# Shaping a minibinder for the helical face of ChpT

A cysteine sits among leucines on one helix of this binding site, with a pair of arginines on the helix alongside. The target is a histidine phosphotransferase ChpT C-terminal domain-containing protein from Paracoccaceae, and the sequence shown may be one domain of it.

Target: MTLDTTRITQAELAHLLGSRLCHDLVSPLGAIGNGVELLEMSPEFPGIGASPELKLIAESVAAARARIQLFRVAFGQAQGEQRMSRAGLAQLLDGIANQGRLRIDLEAEGDFARVELRMIMLAIMCLESALPWGGAITVLHDGGRWRLVGQADRVKQDAALWAWLGGDAPRPPAPSEVHFALLAQALAAANRQPSWDLDDKGAEIAF

Starting minibinder, 69 residues: SLLEEFKNKMRKLPSYIDEELINDLFDLMADMGDFFDEDEKKELKKFRKEFIKEFRKKMKKRFQKIINR

Predicted complex (target, then binder):
């Protein structure tokens, strides 16, 4: 069964994605600019130790590149028989986790199809939305089924938003929520049946 | 539109952003080809070519200025 496209059009998705990308990329790019400006105004001795300005630049570049790679995997077209190694996936997840808010543990083996990576990354973005105050995500692959388990002291509940995964659409997603519509679309295209659960201690997605 | 928002953001980037990050941003837009019609894909390719040409010209002038001081 294919996703019912009358819930959201490709034009609406493109608009939401444009707004999301502009918002999510502006901060790291601004921080890079600020770090460069500070170095130009305060030319300190670069060999004496890590200056705060150099550290800001390095962190900002790493954050920008990690976020871009996440977006390429999550929002980009899954083409051909592309695969990613476990080591490659672990590195991508470490880049996301090094933004300081979430710890992500990968407990799956083997290599992974690009289509599965899209669904995994989109699911991680959905869990990020439920864990805005931090937490941990464990990514498991058991019996041909992916299971992503988020744990936190505080969880943002939003049953209407999460209903998109099951084919309900009680409200349109905001730009910051576009990954819910995209995950639903990707799961439908892959003929995967999602399940999910949220409570005050965590959130879980399986597919 | 996604293309117009992207073009506007790229025009406002600080001039010292490196070429690798610029190429990563363009690669992201190319990977999202499902959200563009054929005219928009052509426009993106043209914009990328012109943008990188101007960026390299600015970098060449900056490097030459340092050498010639």

All structures and binding outcomes here come from prediction, and none is measured. Each trial edits the best binder so far, called the reference. Target residues are marked as such, and all others belong to the binder.

## Helix 1 and the ends of helix 2

Trial 1. Is E5L+L13K+D34S+F35L worth pursuing for binding?

Result: Not for binding, which is predicted to stay about the same, so the reference stands. At the end of helix 2, F35 spans target Q10, L13, A14 and L17, whereas the smaller L35 reaches only target A14. S34 only grazes target Q77, and D31 loses its backbone hydrogen bond there. Position 5 shifts from target G18 and S19 to target C22. New contacts from Y16, D18 and L28 may offset the losses.

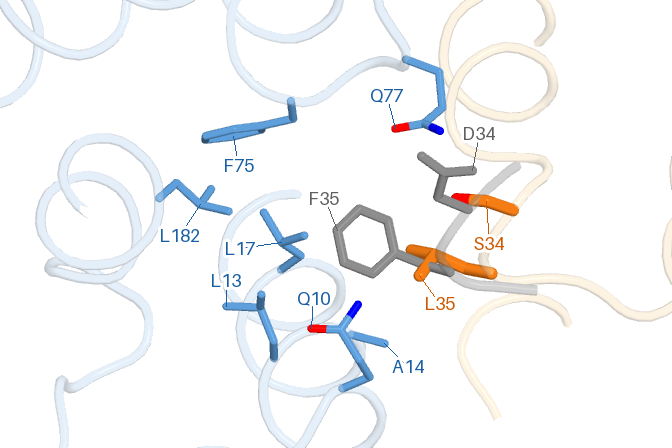
F35L and D34S near target Q10, A14, L17 and Q77, with old side chains in gray, new ones in orange and target residues in blue. Each close-up shows one of several predicted models, with close polar atoms joined by dashes; the text goes by what most predictions agree on, which may be fewer bonds.

Trial 2. Does L2G+L13M+E20W+D31S make the binder bind better?

Result: No, predicted binding is worse, and the edits are dropped. In the reference, L2 rests on target A14 and D31 forms a salt bridge with target R72. Glycine and serine would give these up, but the variant cannot be placed reliably, so the cause is uncertain.

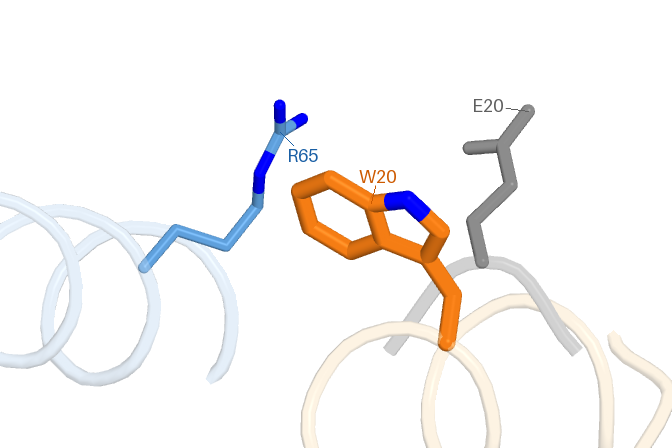
E20W beside target R65.

Trial 3. Is E5Q worse at binding than the reference?

Result: No, it is predicted to be better and becomes the reference. On helix 1, Q5 keeps glutamate's contacts with target G18 and the target S19 backbone. It adds hydrogen bonds to the target's H15 backbone and S19 side chain. Those may help, but so may simply removing a charge, which is costly to bury without a partner.

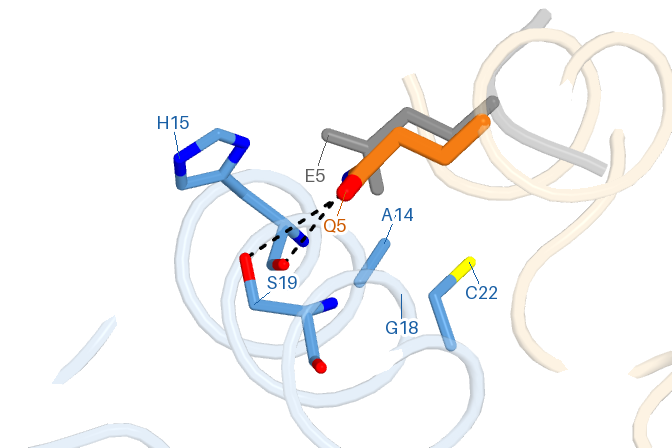
E5Q beside target H15, G18 and S19.

Trial 4. Is D34Q worth pursuing?

Result: Yes, it is expected to bind better and is kept. Q34 still lies against target Q77, although aspartate's hydrogen bond disappears. K9 and L13 also lose touch with target V26, and Y16 with target E37. The contacts do not explain the gain; shedding a negative charge is one possibility.

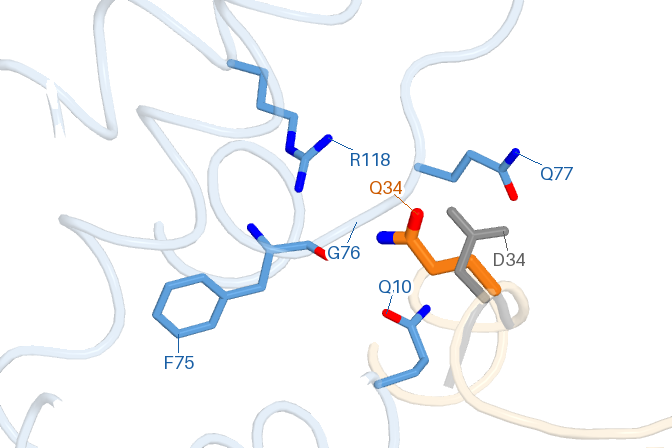
D34Q near target Q10, G76 and Q77.

## The central helical face

Trial 5. Does D24S improve binding?

Result: No, computed binding is worse, so D24 stays. Both residues touch target I68 from helix 2, but serine cannot make aspartate's salt bridge with target R65. That charge pair probably matters.

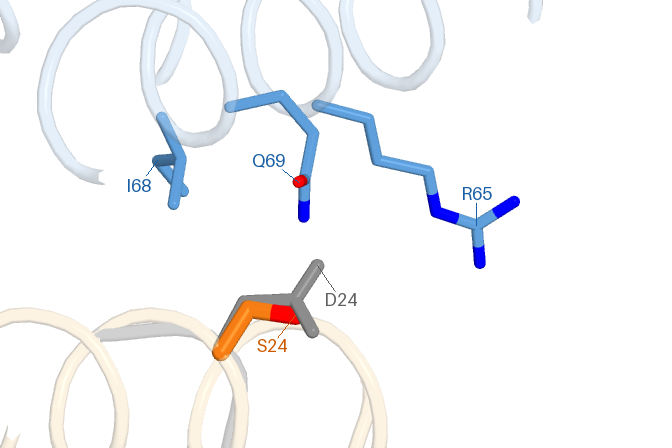
D24S beside target R65 and I68.

Trial 6. Does K9F bind worse than the reference?

Result: No, it binds better in the prediction and is carried forward. K9 on helix 1 meets the cysteine, target C22, while F9 also covers target L25 and L29. An aromatic ring plausibly suits this nonpolar patch better than a charged chain. Elsewhere, I17 reaches target L29 and Y16 hydrogen-bonds to target E40, while Q5 loses its bond to the target S19 backbone.

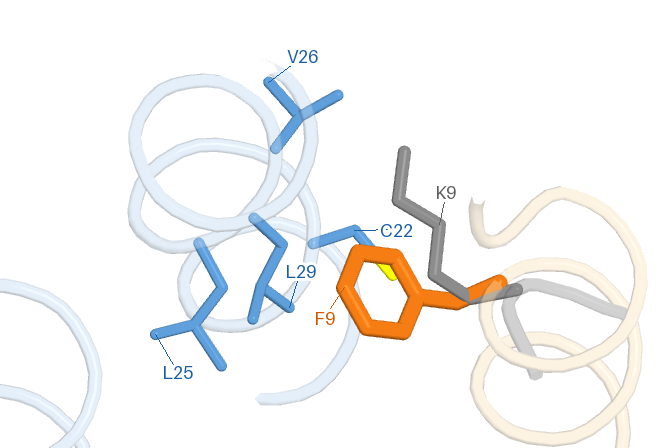
K9F among target C22, L25, V26 and L29.

Trial 7. Is L21I+F35Y worth pursuing for binding?

Result: Yes, modelled binding improves, and both edits are kept. In the reference, L21 contacts target R65, while the branched I21 adds target L29 and V61. Y35 retains an aromatic ring against target Q10, A14 and L17, though it loses target L13 here. R69 gains a hydrogen bond to the target E40 backbone. Fuller nonpolar packing may be responsible, but neither edit can be credited alone.

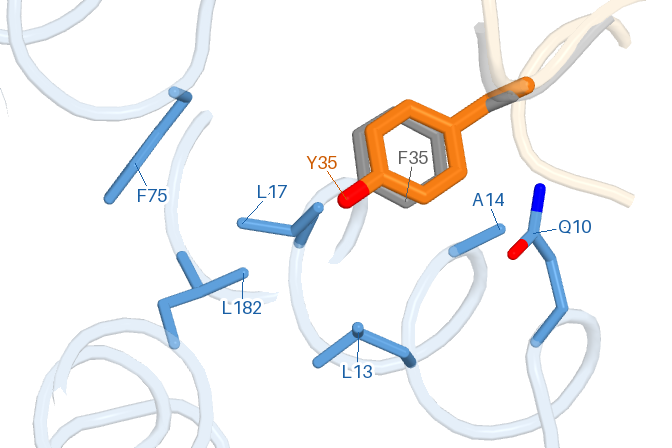
F35Y near target Q10, L13, A14 and L17.

Trial 8. Does L25H+L28E strengthen binding?

Result: No, predicted binding is far worse, and both leucines stay. In the reference, L25 leans on target I68, and L28 nestles among target L21, I68, F71 and R72. The variant has no dependable bound arrangement. Polar or charged groups in the middle of helix 2 probably disrupt a hydrophobic core, though each edit's share is unknown.

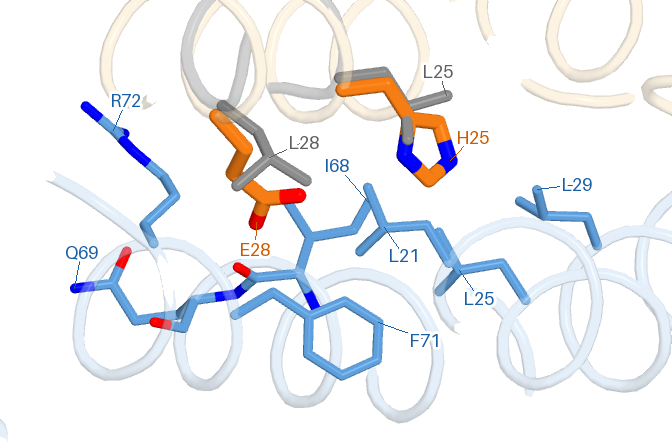
L28E and L25H, laid onto the earlier design's pose, near target L21, I68, F71 and R72.

## Helix 3 and the loop after helix 1

Trial 9. Is I67L worse at binding than the reference?

Result: No, the predictions are comparable, and I67 stays. Neither side chain makes lasting contact with the target from this spot on helix 3, which fits the lack of effect.

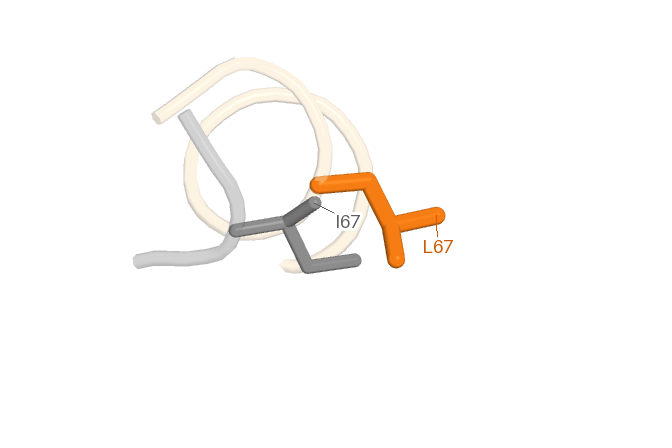
I67L, with no target residue close enough to draw.

Trial 10. Is I66L worth pursuing?

Result: Not for binding, which is computed to be about the same, so it is not adopted here. Both isomers rest against target F45 and apparently offer it similar nonpolar surface.

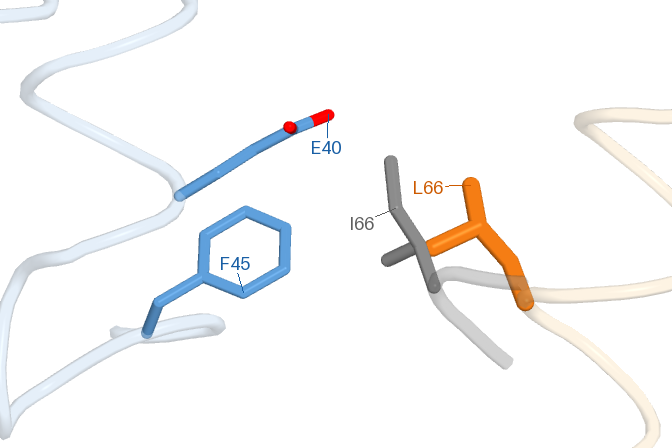
I66L near target E40 and F45.

Trial 11. Does N8D+Y16G+D18P+I66L make the binder bind better?

Result: Yes, predicted binding goes up, and all four edits enter the reference. In the loop, P18 meets target V61, where D18 has no stable contact. G16 only brushes target I32 and V36, giving up tyrosine's broad contact with target G33, V36, E37 and E40, including a hydrogen bond. L66 adds target E40, L13 loses target L29, and position 8 stays off the interface.

Flexible glycine and rigid proline may together favor a better loop shape. No edit is isolated as the cause, and I66L alone made little difference.

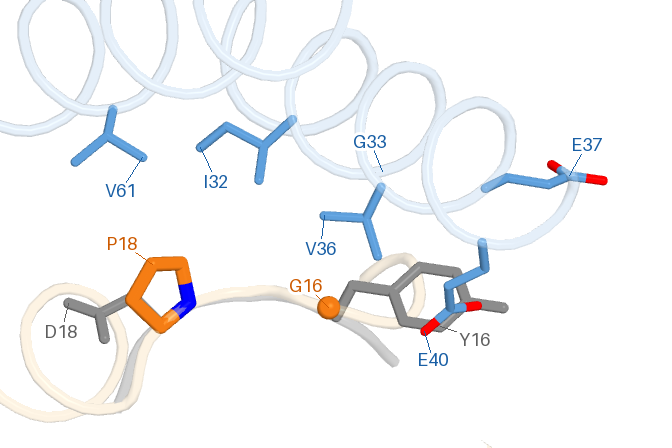
Y16G and D18P near target I32, V36, E40 and V61.

Trial 12. Is L2W+P14W+G16Y+R62Y worse at binding than the reference?

Result: Yes, it is predicted to be far worse and is discarded. W2 extends from target A14 to target L17, G18 and L21, W14 adds target E37, and Y16 settles on target V36. However, Y62 replaces a salt bridge to target E40 with a hydrogen bond and packing. L66 also loses target E40, and Q5 trades its backbone partner from target H15 to target S19.

The lost charge pair, an altered loop or crowding by large rings could each contribute. Touching more of the target does not ensure a better prediction.

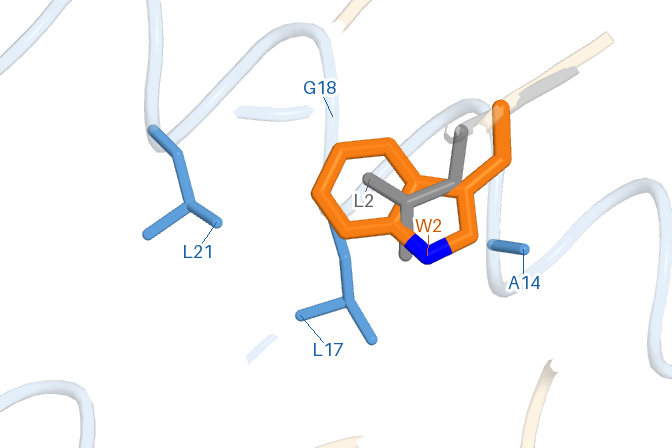
L2W beside target A14, L17, G18 and L21.

## The polar rim

Trial 13. Is Q34I worth pursuing for binding?

Result: Not for binding, which is predicted to be about unchanged, so Q34 stays. I34 keeps the contact with target Q77 and adds a backbone hydrogen bond to target Q10. The glutamine amide seems dispensable, consistent with the earlier gain coming from replacing aspartate.

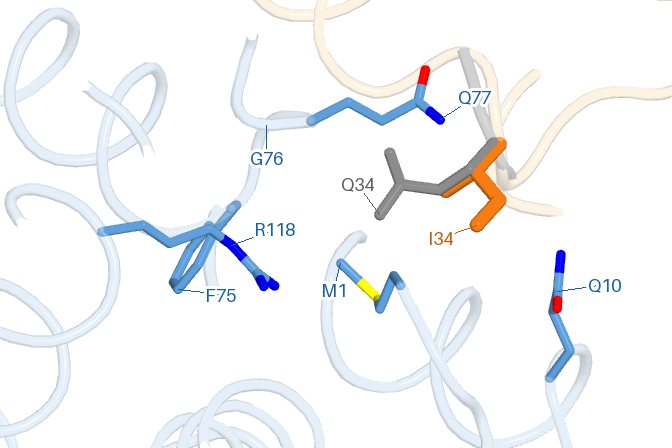
Q34I near target Q10, G76 and Q77.

Trial 14. Does Q5M improve binding?

Result: No, modelled binding stays about the same, and Q5 is retained. Methionine lies along target H15, G18 and S19 without glutamine's hydrogen bonds. A snug, uncharged side chain therefore seems sufficient.

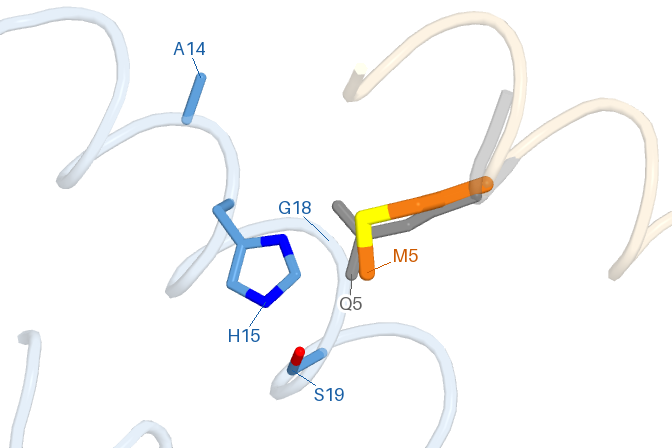
Q5M beside target H15, G18 and S19.

Trial 15. Is D24E worse at binding than the reference?

Result: No, they are predicted to be comparable, and D24 remains. The longer E24 keeps the salt bridge with target R65, although it and L28 lose target I68, and I21 loses target L29. Set beside D24S, this suggests that charge matters more than length here.

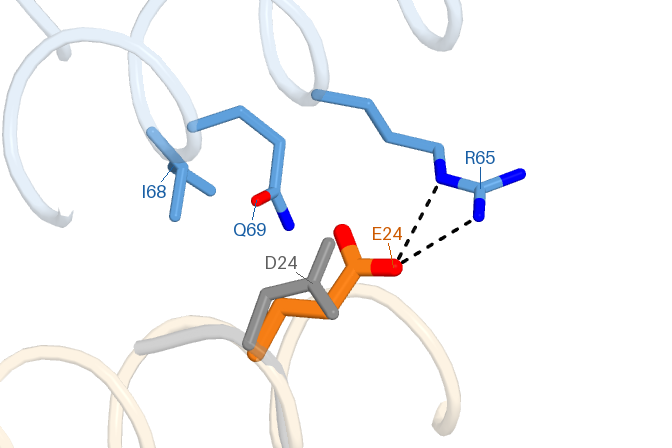
D24E beside target R65 and I68.

## The whole interface

The best design comes from trial 11 and is predicted to bind far better than the start, with a confidently modelled interface. It carries E5Q+N8D+K9F+Y16G+D18P+L21I+D34Q+F35Y+I66L.

Final design: SLLEQFKDFMRKLPSGIPEEIINDLFDLMADMGQYFDEDEKKELKKFRKEFIKEFRKKMKKRFQKLINR

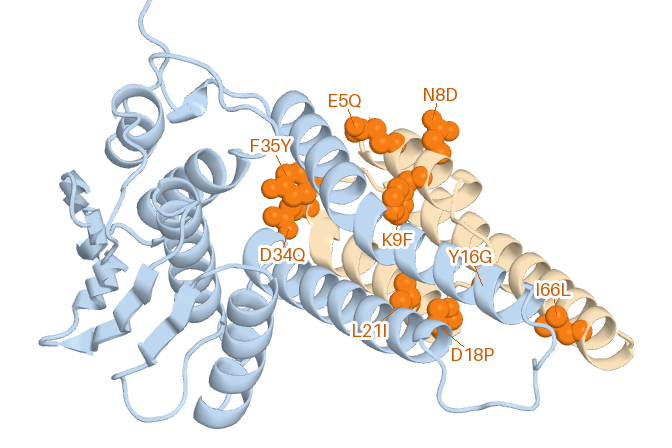
The final complex, with the target in pale blue, the binder in pale orange and side chains that differ from the start as orange spheres.

The predictions favor a hydrophobic center. F9 covers target C22, L25 and L29, while I21, L25, L28 and M32 line the surface from target V61 through target I68 to target F75. The aromatic Y35 extends this strip to target A14 and L17. M32 is never varied, so its role rests on contacts alone.

Around the center, they favor matched charges: an acid at 24 for target R65, D27 and D31 for target R72, and R62 for target E40. Only the first pairing is tested by single edits. Uncharged residues do well at 5 (glutamine or methionine) and 34 (glutamine or isoleucine), and the G16 and P18 loop is favored as part of a combined change.

They argue against putting polar residues at 25 and 28 together, removing the acid at 24, and loading the edges with several bulky aromatics at once.